# Side-chain swaps in a minibinder for an ArsR family transcriptional regulator

Target, an ArsR family transcriptional regulator: MHAYEVQAKVIKALAHPVRLRILDILREEEQCVCHITAVLGLRQPYVSQQLAILRAAGLVSARKEGLNIYYRVEDERVLALMDLVQNLVRDRVERAGGIFALPPPIGPPPSCSCPKCRARRRGKKRPKKGWRKSNA

Starting binder: GEEELIKKMKKFFSEYEGYSEEYFDELVKAFKEGDEDGFFIAMGKHIFAQDEEIMEKLKNMSPEEQLKYFNKIAKEALEVFLLDMINFINQ

Predicted structure:
Amino acid sequence: MHAYEVQAKVIKALAHPVRLRILDILREEEQCVCHITAVLGLRQPYVSQQLAILRAAGLVSARKEGLNIYYRVEDERVLALMDLVQNLVRDRVERAGGIFALPPPIGPPPSCSCPKCRARRRGKKRPKKGWRKSNA
Amino acid sequence: GEEELIKKMKKFFSEYEGYSEEYFDELVKAFKEGDEDGFFIAMGKHIFAQDEEIMEKLKNMSPEEQLKYFNKIAKEALEVFLLDMINFINQ
């Protein structure tokens, strides 16, 4: 595969408003498709299609836990690239006298049934613990 | 049964950007025949239906070449996508 073809494949996967929103949702932590669909207000099959396109381009990864699938951005350079694009667009809009604002995230509805969202609804303050104690 | 499962698959795939009745018919044919490779190819066509470059490349490929192509560019993505579909259908 030609080097420019590989680069173009990655850039084409980013060049979609919904896929950019998915990547923003995944900035802080992994999420299930139910959570992503709830935040976007879109239907799951469409979101699953977009996630497959992102995975094929290497921009997100998937972790299976039983029947649950959690998506994440593992390479911080993907997020840095998005930041640079956003800054470029912001500069152009502001030079033209406009205001550049990203839409705020929409909180997940309580109906998402994945274990993370269920635990979040039950505990509200349950921290995500993925590390050992300092002496472990 | 089989007919109920096919209706659920149609509900899933018909919500795609770029849904194609032709590719869905290919998927159903592969499903009924137990043709795993054909099913995988049809999934790939649905997912990437809006990618003009990929779809143009496929026109010049045999089914065997299409399978190798999708395995090269999207094997894991299609496998995970299948799990998403199964989870949706079983809701």
């Amino acid at each position: 595969m030609h080097a420019y073809e590989v680069q173009a494949k990655v850039i084409k996967a980013l060049a979609h408003p919904v896929r950019l929103r998915i990547l923003d949702i995944l900035r802080e932590e992994e999420q299930c498709v139910c959570h992503i669909t709830a935040v976007l207000g879109l239907r799951q099959p469409y979101v699953s299609q977009q996630l497959a396109i992102l995975r094929a381009a290497g921009l997100v990864s998937a972790r299976k836990e039983g029947l649950n699938i959690y998506y994440r951005v593992e390479d911080e350079r993907v997020l840095a690239l998005m930041d640079l694009v956003q800054n470029l667009v912001r500069d152009r809009v502001e030079r033209a006298g406009g205001i550049f604002a990203l839409p705020p995230p929409i909180g997940p509805p309580p109906s998402c049934s994945c274990p993370k969202c269920r635990a979040r609804r039950r505990g509200k303050k349950r921290p995500k613990k993925g590390w050992r104690k300092s002496n472990a | 049964g089989e007919e109920e499962l096919i209706k659920k698959m149609k509900k899933f795939f018909s919500e795609y950007e770029g849904y194609s009745e032709e590719y869905f018919d290919e998927l159903v044919k592969a499903f009924k025949e137990g043709d795993e490779d054909g099913f995988f190819i049809a999934m790939g066509k649905h997912i990437f239906a809006q990618d003009e470059e990929i779809m143009e490349k496929l026109k010049n490929m045999s089914p065997e070449e299409q399978l190798k192509y999708f395995n090269k560019i999207a094997k894991e993505a299609l496998e995970v996508f299948l799990l998403d579909m199964i989870n949706f259908i079983n809701q």

All structures here are computer models, and every effect on binding is predicted from them rather than measured.

## I47F and F88M

Do the binder swaps I47F and F88M leave binding intact? No, they are predicted to impair it severely. In helix 3, F47 still touches target Q49 and A52 but loses the backbone hydrogen bond to Q49. In helix 6, M88 gives up the ring's packing against target Q44 and P45. The binder shifts, and either swap could be responsible. The starting design remains the running best.

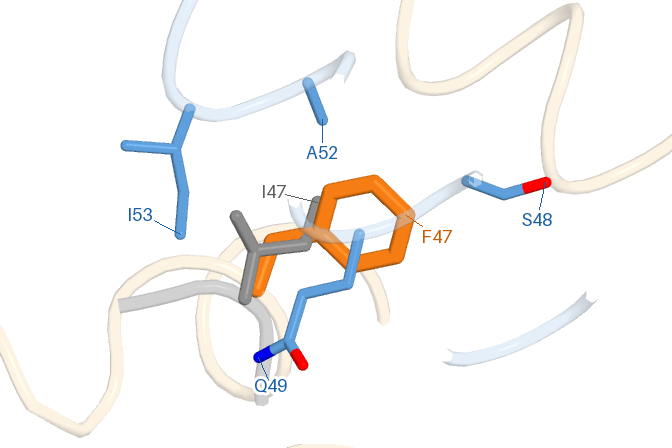
I47F near target Q49 and A52, with the old side chain gray, the new one orange and target residues blue. Here and below, any dashes link polar atoms that lie close in one sampled model; only those that persist from model to model count as bonds in the text.

## E15D and E53D

Do E15D and E53D compromise binding? No, the candidate is predicted to match the running best, which stays. Both acids get shorter. D15 in helix 1 still lies against target R43 and P45 but loses its salt bridge to R43, suggesting that bridge is dispensable. D53 in helix 4 keeps its bridge to target K12 and no longer sits close to the negatively charged target E5.

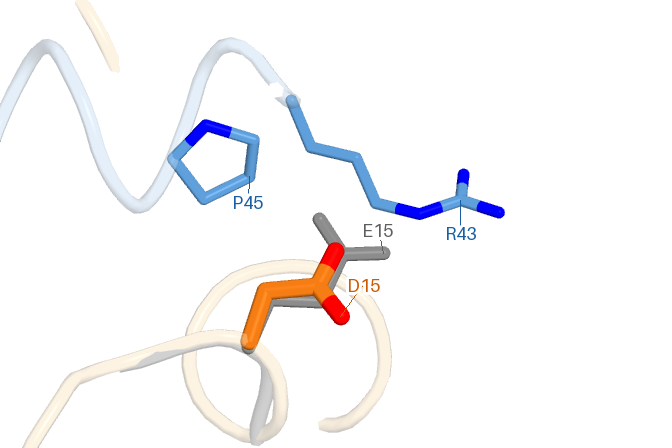
E15D beside target R43 and P45.

## I47V and D84Q

Which binds more tightly, the I47V and D84Q candidate or the running best? Neither; their predictions look equivalent, so nothing is adopted. V47 preserves isoleucine's contacts. In helix 6, Q84 keeps the hydrogen bonds to target S48 and Y71 and adds packing against target I69 and Y71, so a charge here seems unnecessary.

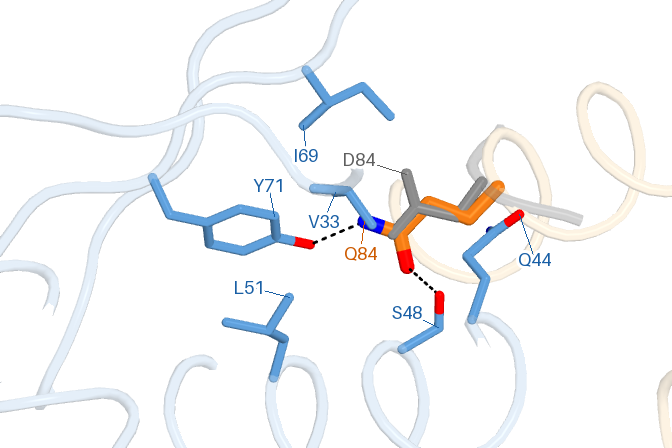
D84Q among target S48, I69 and Y71.

## L83Y and D84V

Ranked against the running best, does the L83Y and D84V candidate bind more strongly? No, the running best is predicted to be stronger. Y83 in helix 6 retains contact with target K64 and I69 and also reaches target G66 and L67. Valine, however, cannot make D84's hydrogen bonds to target S48 and Y71, a loss that plausibly outweighs those gains.

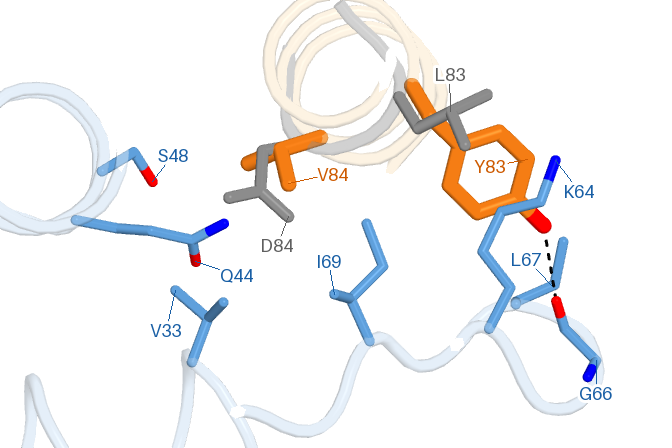
L83Y and D84V near target S48, K64, L67 and I69.

## I47V and F88W

What do I47V and F88W do to complex formation? They are predicted to favor it, and this candidate becomes the running best. V47 keeps its contacts with target Q49 and A52, while W88 rests on target Q44 and P45 as phenylalanine does. The larger ring may cover that patch better, but the contacts single out neither swap.

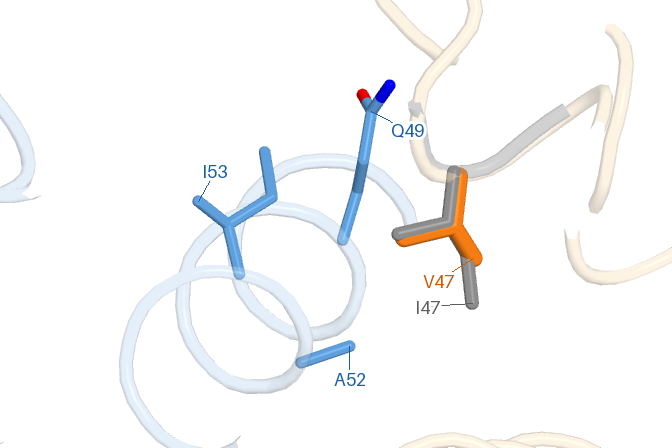
I47V beside target Q49, A52 and I53.

## F48Y and A77V

Do F48Y and A77V leave binding intact? No, they weaken predicted binding. Y48 in helix 3 keeps target A56 but loses target I53. V77 in helix 6 adds a backbone hydrogen bond to target R55, while binder H46 and V47 lose theirs to target Q49. Added bulk may be nudging helix 3 away.

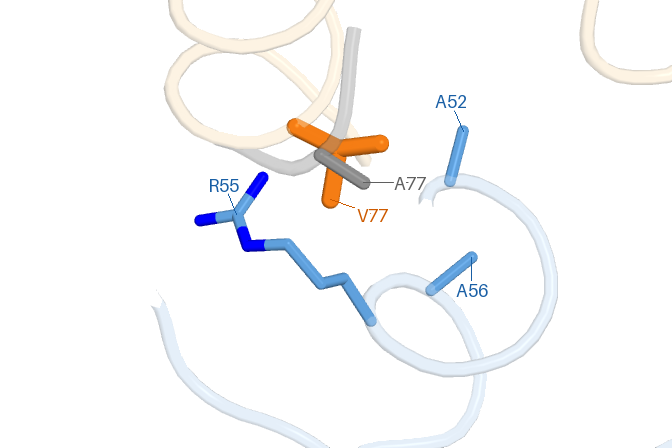
A77V against target A52, R55 and A56.

## E17Y and L83V

Do E17Y and L83V compromise binding? Yes, the predicted loss is large. In the running best, loop residue E17 touches target Y46 and makes a backbone hydrogen bond to target Q49, while L83 meets target K64 and I69. The candidate cannot be placed reliably on the target, so its contacts offer no explanation.

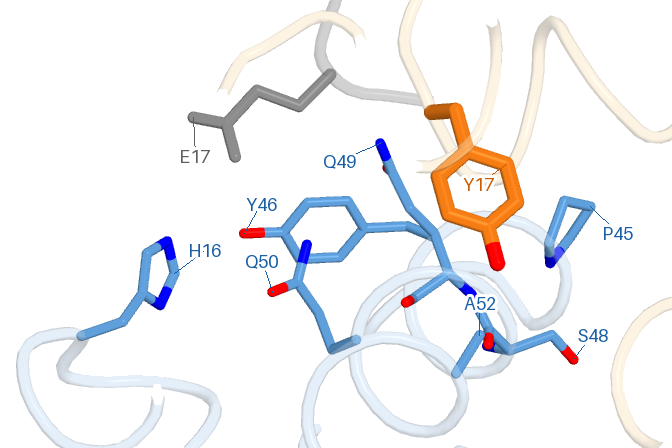
E17Y overlaid on the earlier design's pose, near target H16, Y46 and Q49.

## E17F and E76Q

Which binds more tightly, the E17F and E76Q candidate or the running best? The running best does, by a wide predicted margin. E76Q removes the helix 6 charge that pairs with target R55, and again no trustworthy pose emerges. An aromatic ring at binder position 17 is the shared suspect, although neither candidate tests it alone.

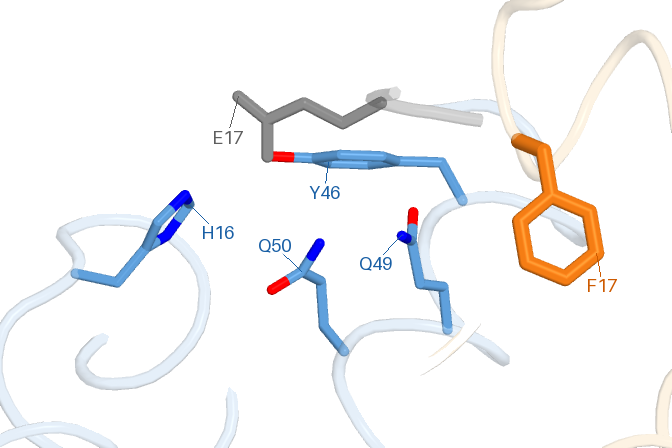
E17F overlaid on the earlier design's pose, near target H16, Y46 and Q50.

## F48L and I73V

How do F48L and I73V rank against the running best? The running best is predicted to bind more strongly. F48 covers target I53 and A56, whereas L48 only grazes I53. Position 73 in helix 5 hardly reaches the target with either side chain, so lost hydrophobic packing at 48 is the likelier cause.

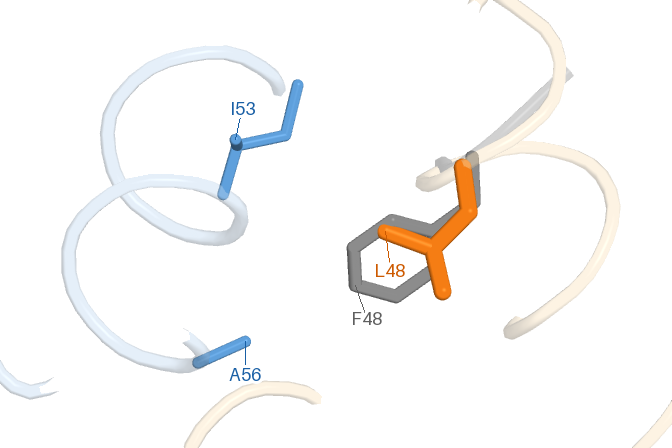
F48L beside target I53 and A56.

## E15D and E17I

How do E15D and E17I affect complex formation? It is predicted to be strongly disfavored. The binder shifts, D15 lets go of target R43 and P45, and I17 trades target Y46 and Q49 for a faint touch on P45. Since an earlier candidate tolerates E15D, suspicion falls on the hydrophobic residue at 17.

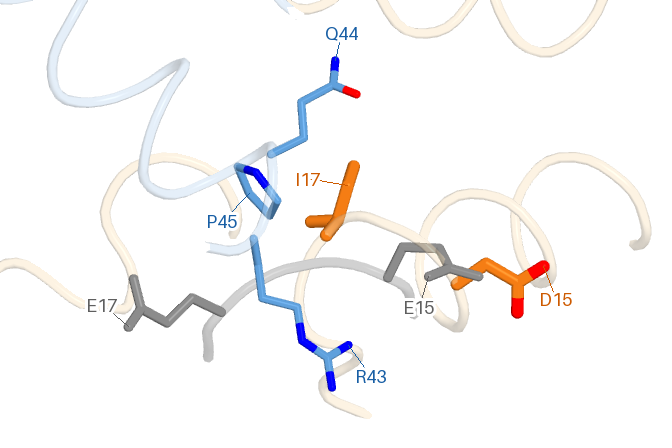
E17I and E15D near target R43, Q44 and P45, with the old binder overlaid on the new pose.

## Y16L and Y19F

Do Y16L and Y19F leave binding intact? Yes, and they are predicted to improve it, so both join the running best. Each removes a hydroxyl from the binder's loop. L16 takes over tyrosine's packing against target P45 and Q49, while position 19 has no lasting target contact before or after. The contacts do not explain the gain.

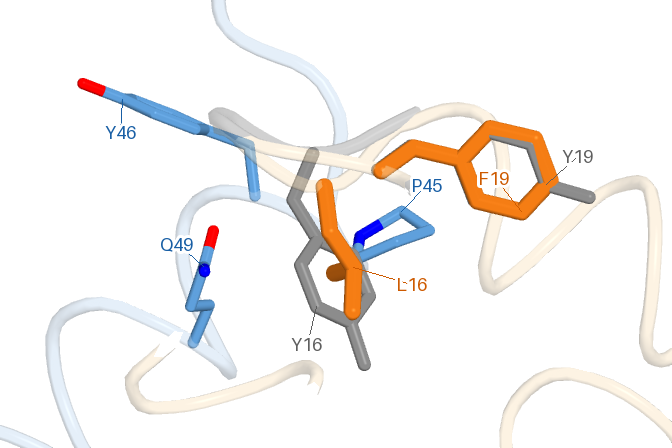
Y16L and Y19F with target P45, Y46 and Q49.

## V80I and L83E

Do V80I and L83E compromise binding? No, predicted binding matches the running best, which stays. I80 in helix 6 meets target A62, I69 and Y71 just as valine does. E83 loses target I69 but forms a salt bridge with target K64, perhaps an even exchange.

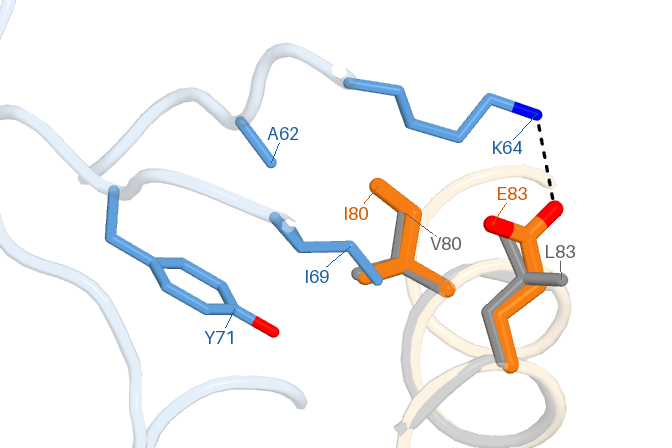
V80I and L83E among target A62, K64, I69 and Y71.

## E15A and V47I

Which binds more tightly, the E15A and V47I candidate or the running best? Neither is predicted to lead, and the swaps are set aside. A15 still touches target R43 and P45 without the salt bridge. I47 restores packing against target A52, which the running best lacks, for no net gain.

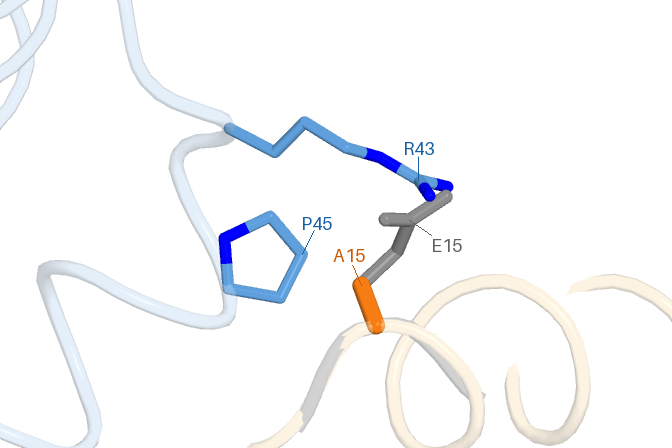
E15A beside target R43 and P45.

## E15M and H46T

Where do E15M and H46T rank against the running best? Their predicted binding looks equivalent, so neither is kept. M15 lies against target R43 and P45, again suggesting that position 15 needs no charge. T46 in helix 3 loses the backbone hydrogen bond to target Q49 and merely brushes that residue.

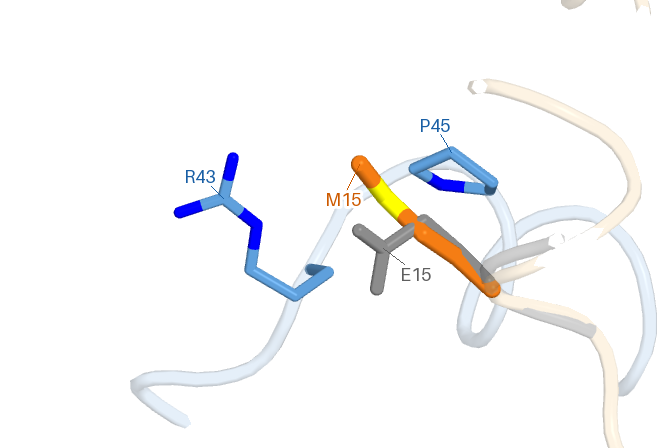
E15M beside target R43 and P45.

## E17D and W88F

What do E17D and W88F do to complex formation? They are predicted to leave it unaffected, and the running best stands. D17 keeps the acid group and the contacts with target Y46 and Q49. F88 still covers target Q44 and P45, which cautions against crediting tryptophan alone for the earlier gain.

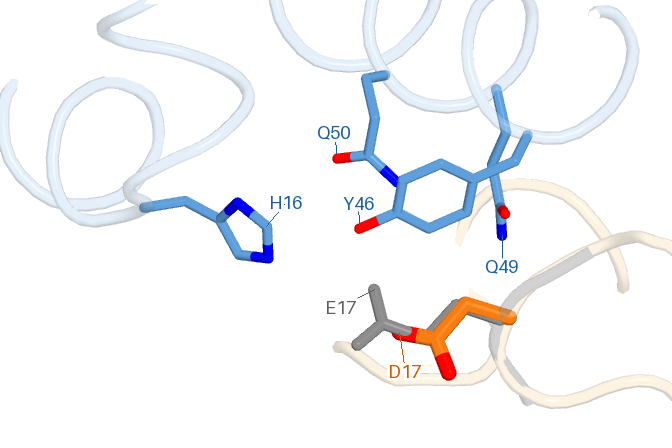
E17D among target H16, Y46, Q49 and Q50.

## E15D and V47I

Do E15D and V47I leave binding intact? Yes, predicted binding is essentially untouched, and neither is carried forward. This time D15 holds the salt bridge to target R43, so the shorter acid can reach it. I47 again regains target A52 without evident benefit.

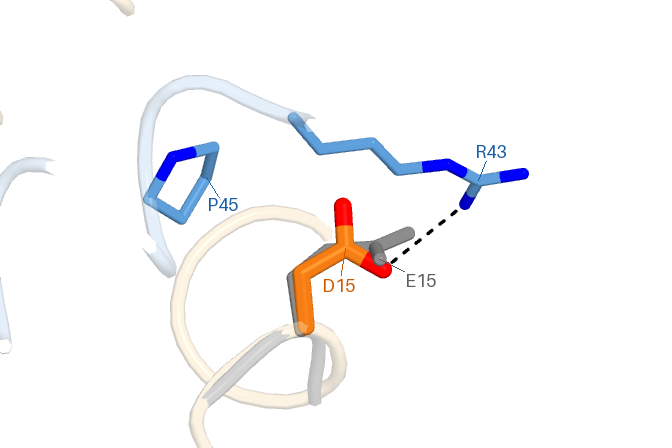
E15D next to target R43 and P45.

## F12L and D84E

Do F12L and D84E compromise binding? No, the candidate is predicted to equal the running best without replacing it. L12 in helix 1 preserves the packing against target P45. The longer E84 loses target S48 but keeps the hydrogen bond to target Y71, and new packing against target V33, I69 and Y71 may compensate.

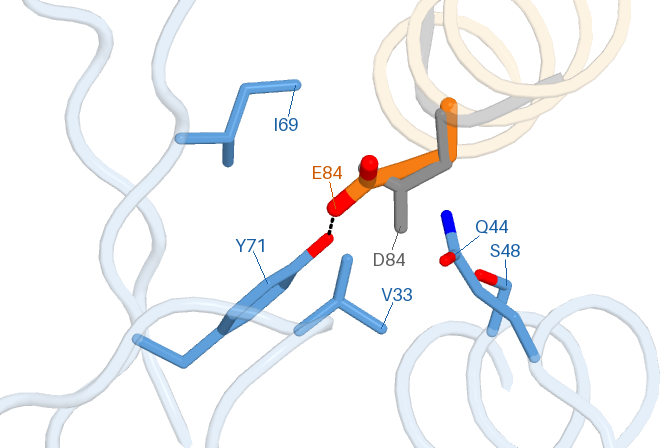
D84E among target V33, S48, I69 and Y71.

## What this target wants from a binder

The best design overall carries Y16L, Y19F, I47V and F88W, and is predicted to bind far better than the starting binder.

Its sequence: GEEELIKKMKKFFSELEGFSEEYFDELVKAFKEGDEDGFFIAMGKHVFAQDEEIMEKLKNMSPEEQLKYFNKIAKEALEVFLLDMINWINQ

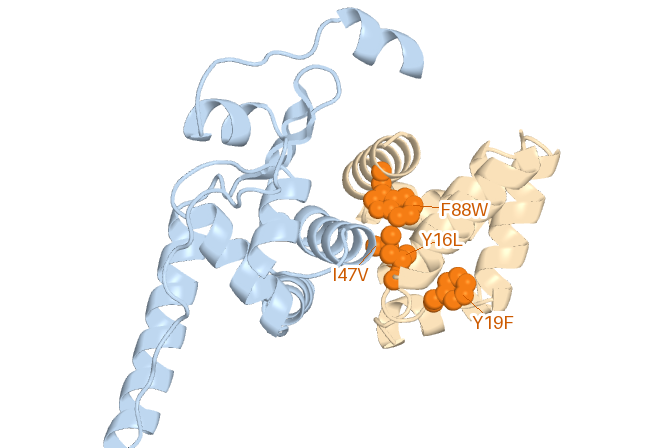
The final complex, with the target pale blue, the binder pale orange and the changed side chains as orange spheres.

The predictions favor an interface carried by the binder's loop around position 17, helix 3 and helix 6. In the loop, they favor an acid at 17, facing target Y46 and Q49, and leucine at 16 together with phenylalanine at 19. In helix 3, they favor valine or isoleucine at 47 and phenylalanine at 48, over target I53 and A56. In helix 6, they favor alanine at 77, valine or isoleucine at 80, a hydrogen-bond partner for target Y71 at 84, and an aromatic ring at 88 against target Q44 and P45. Binder position 15 is permissive, and 83 accepts leucine or glutamate.

Above all, the predictions argue against aromatic or hydrophobic residues at 17. They also disfavor candidates with leucine or tyrosine at 48, valine at 84, or I47F paired with F88M. Because the swaps come in pairs, each single-position preference remains an inference.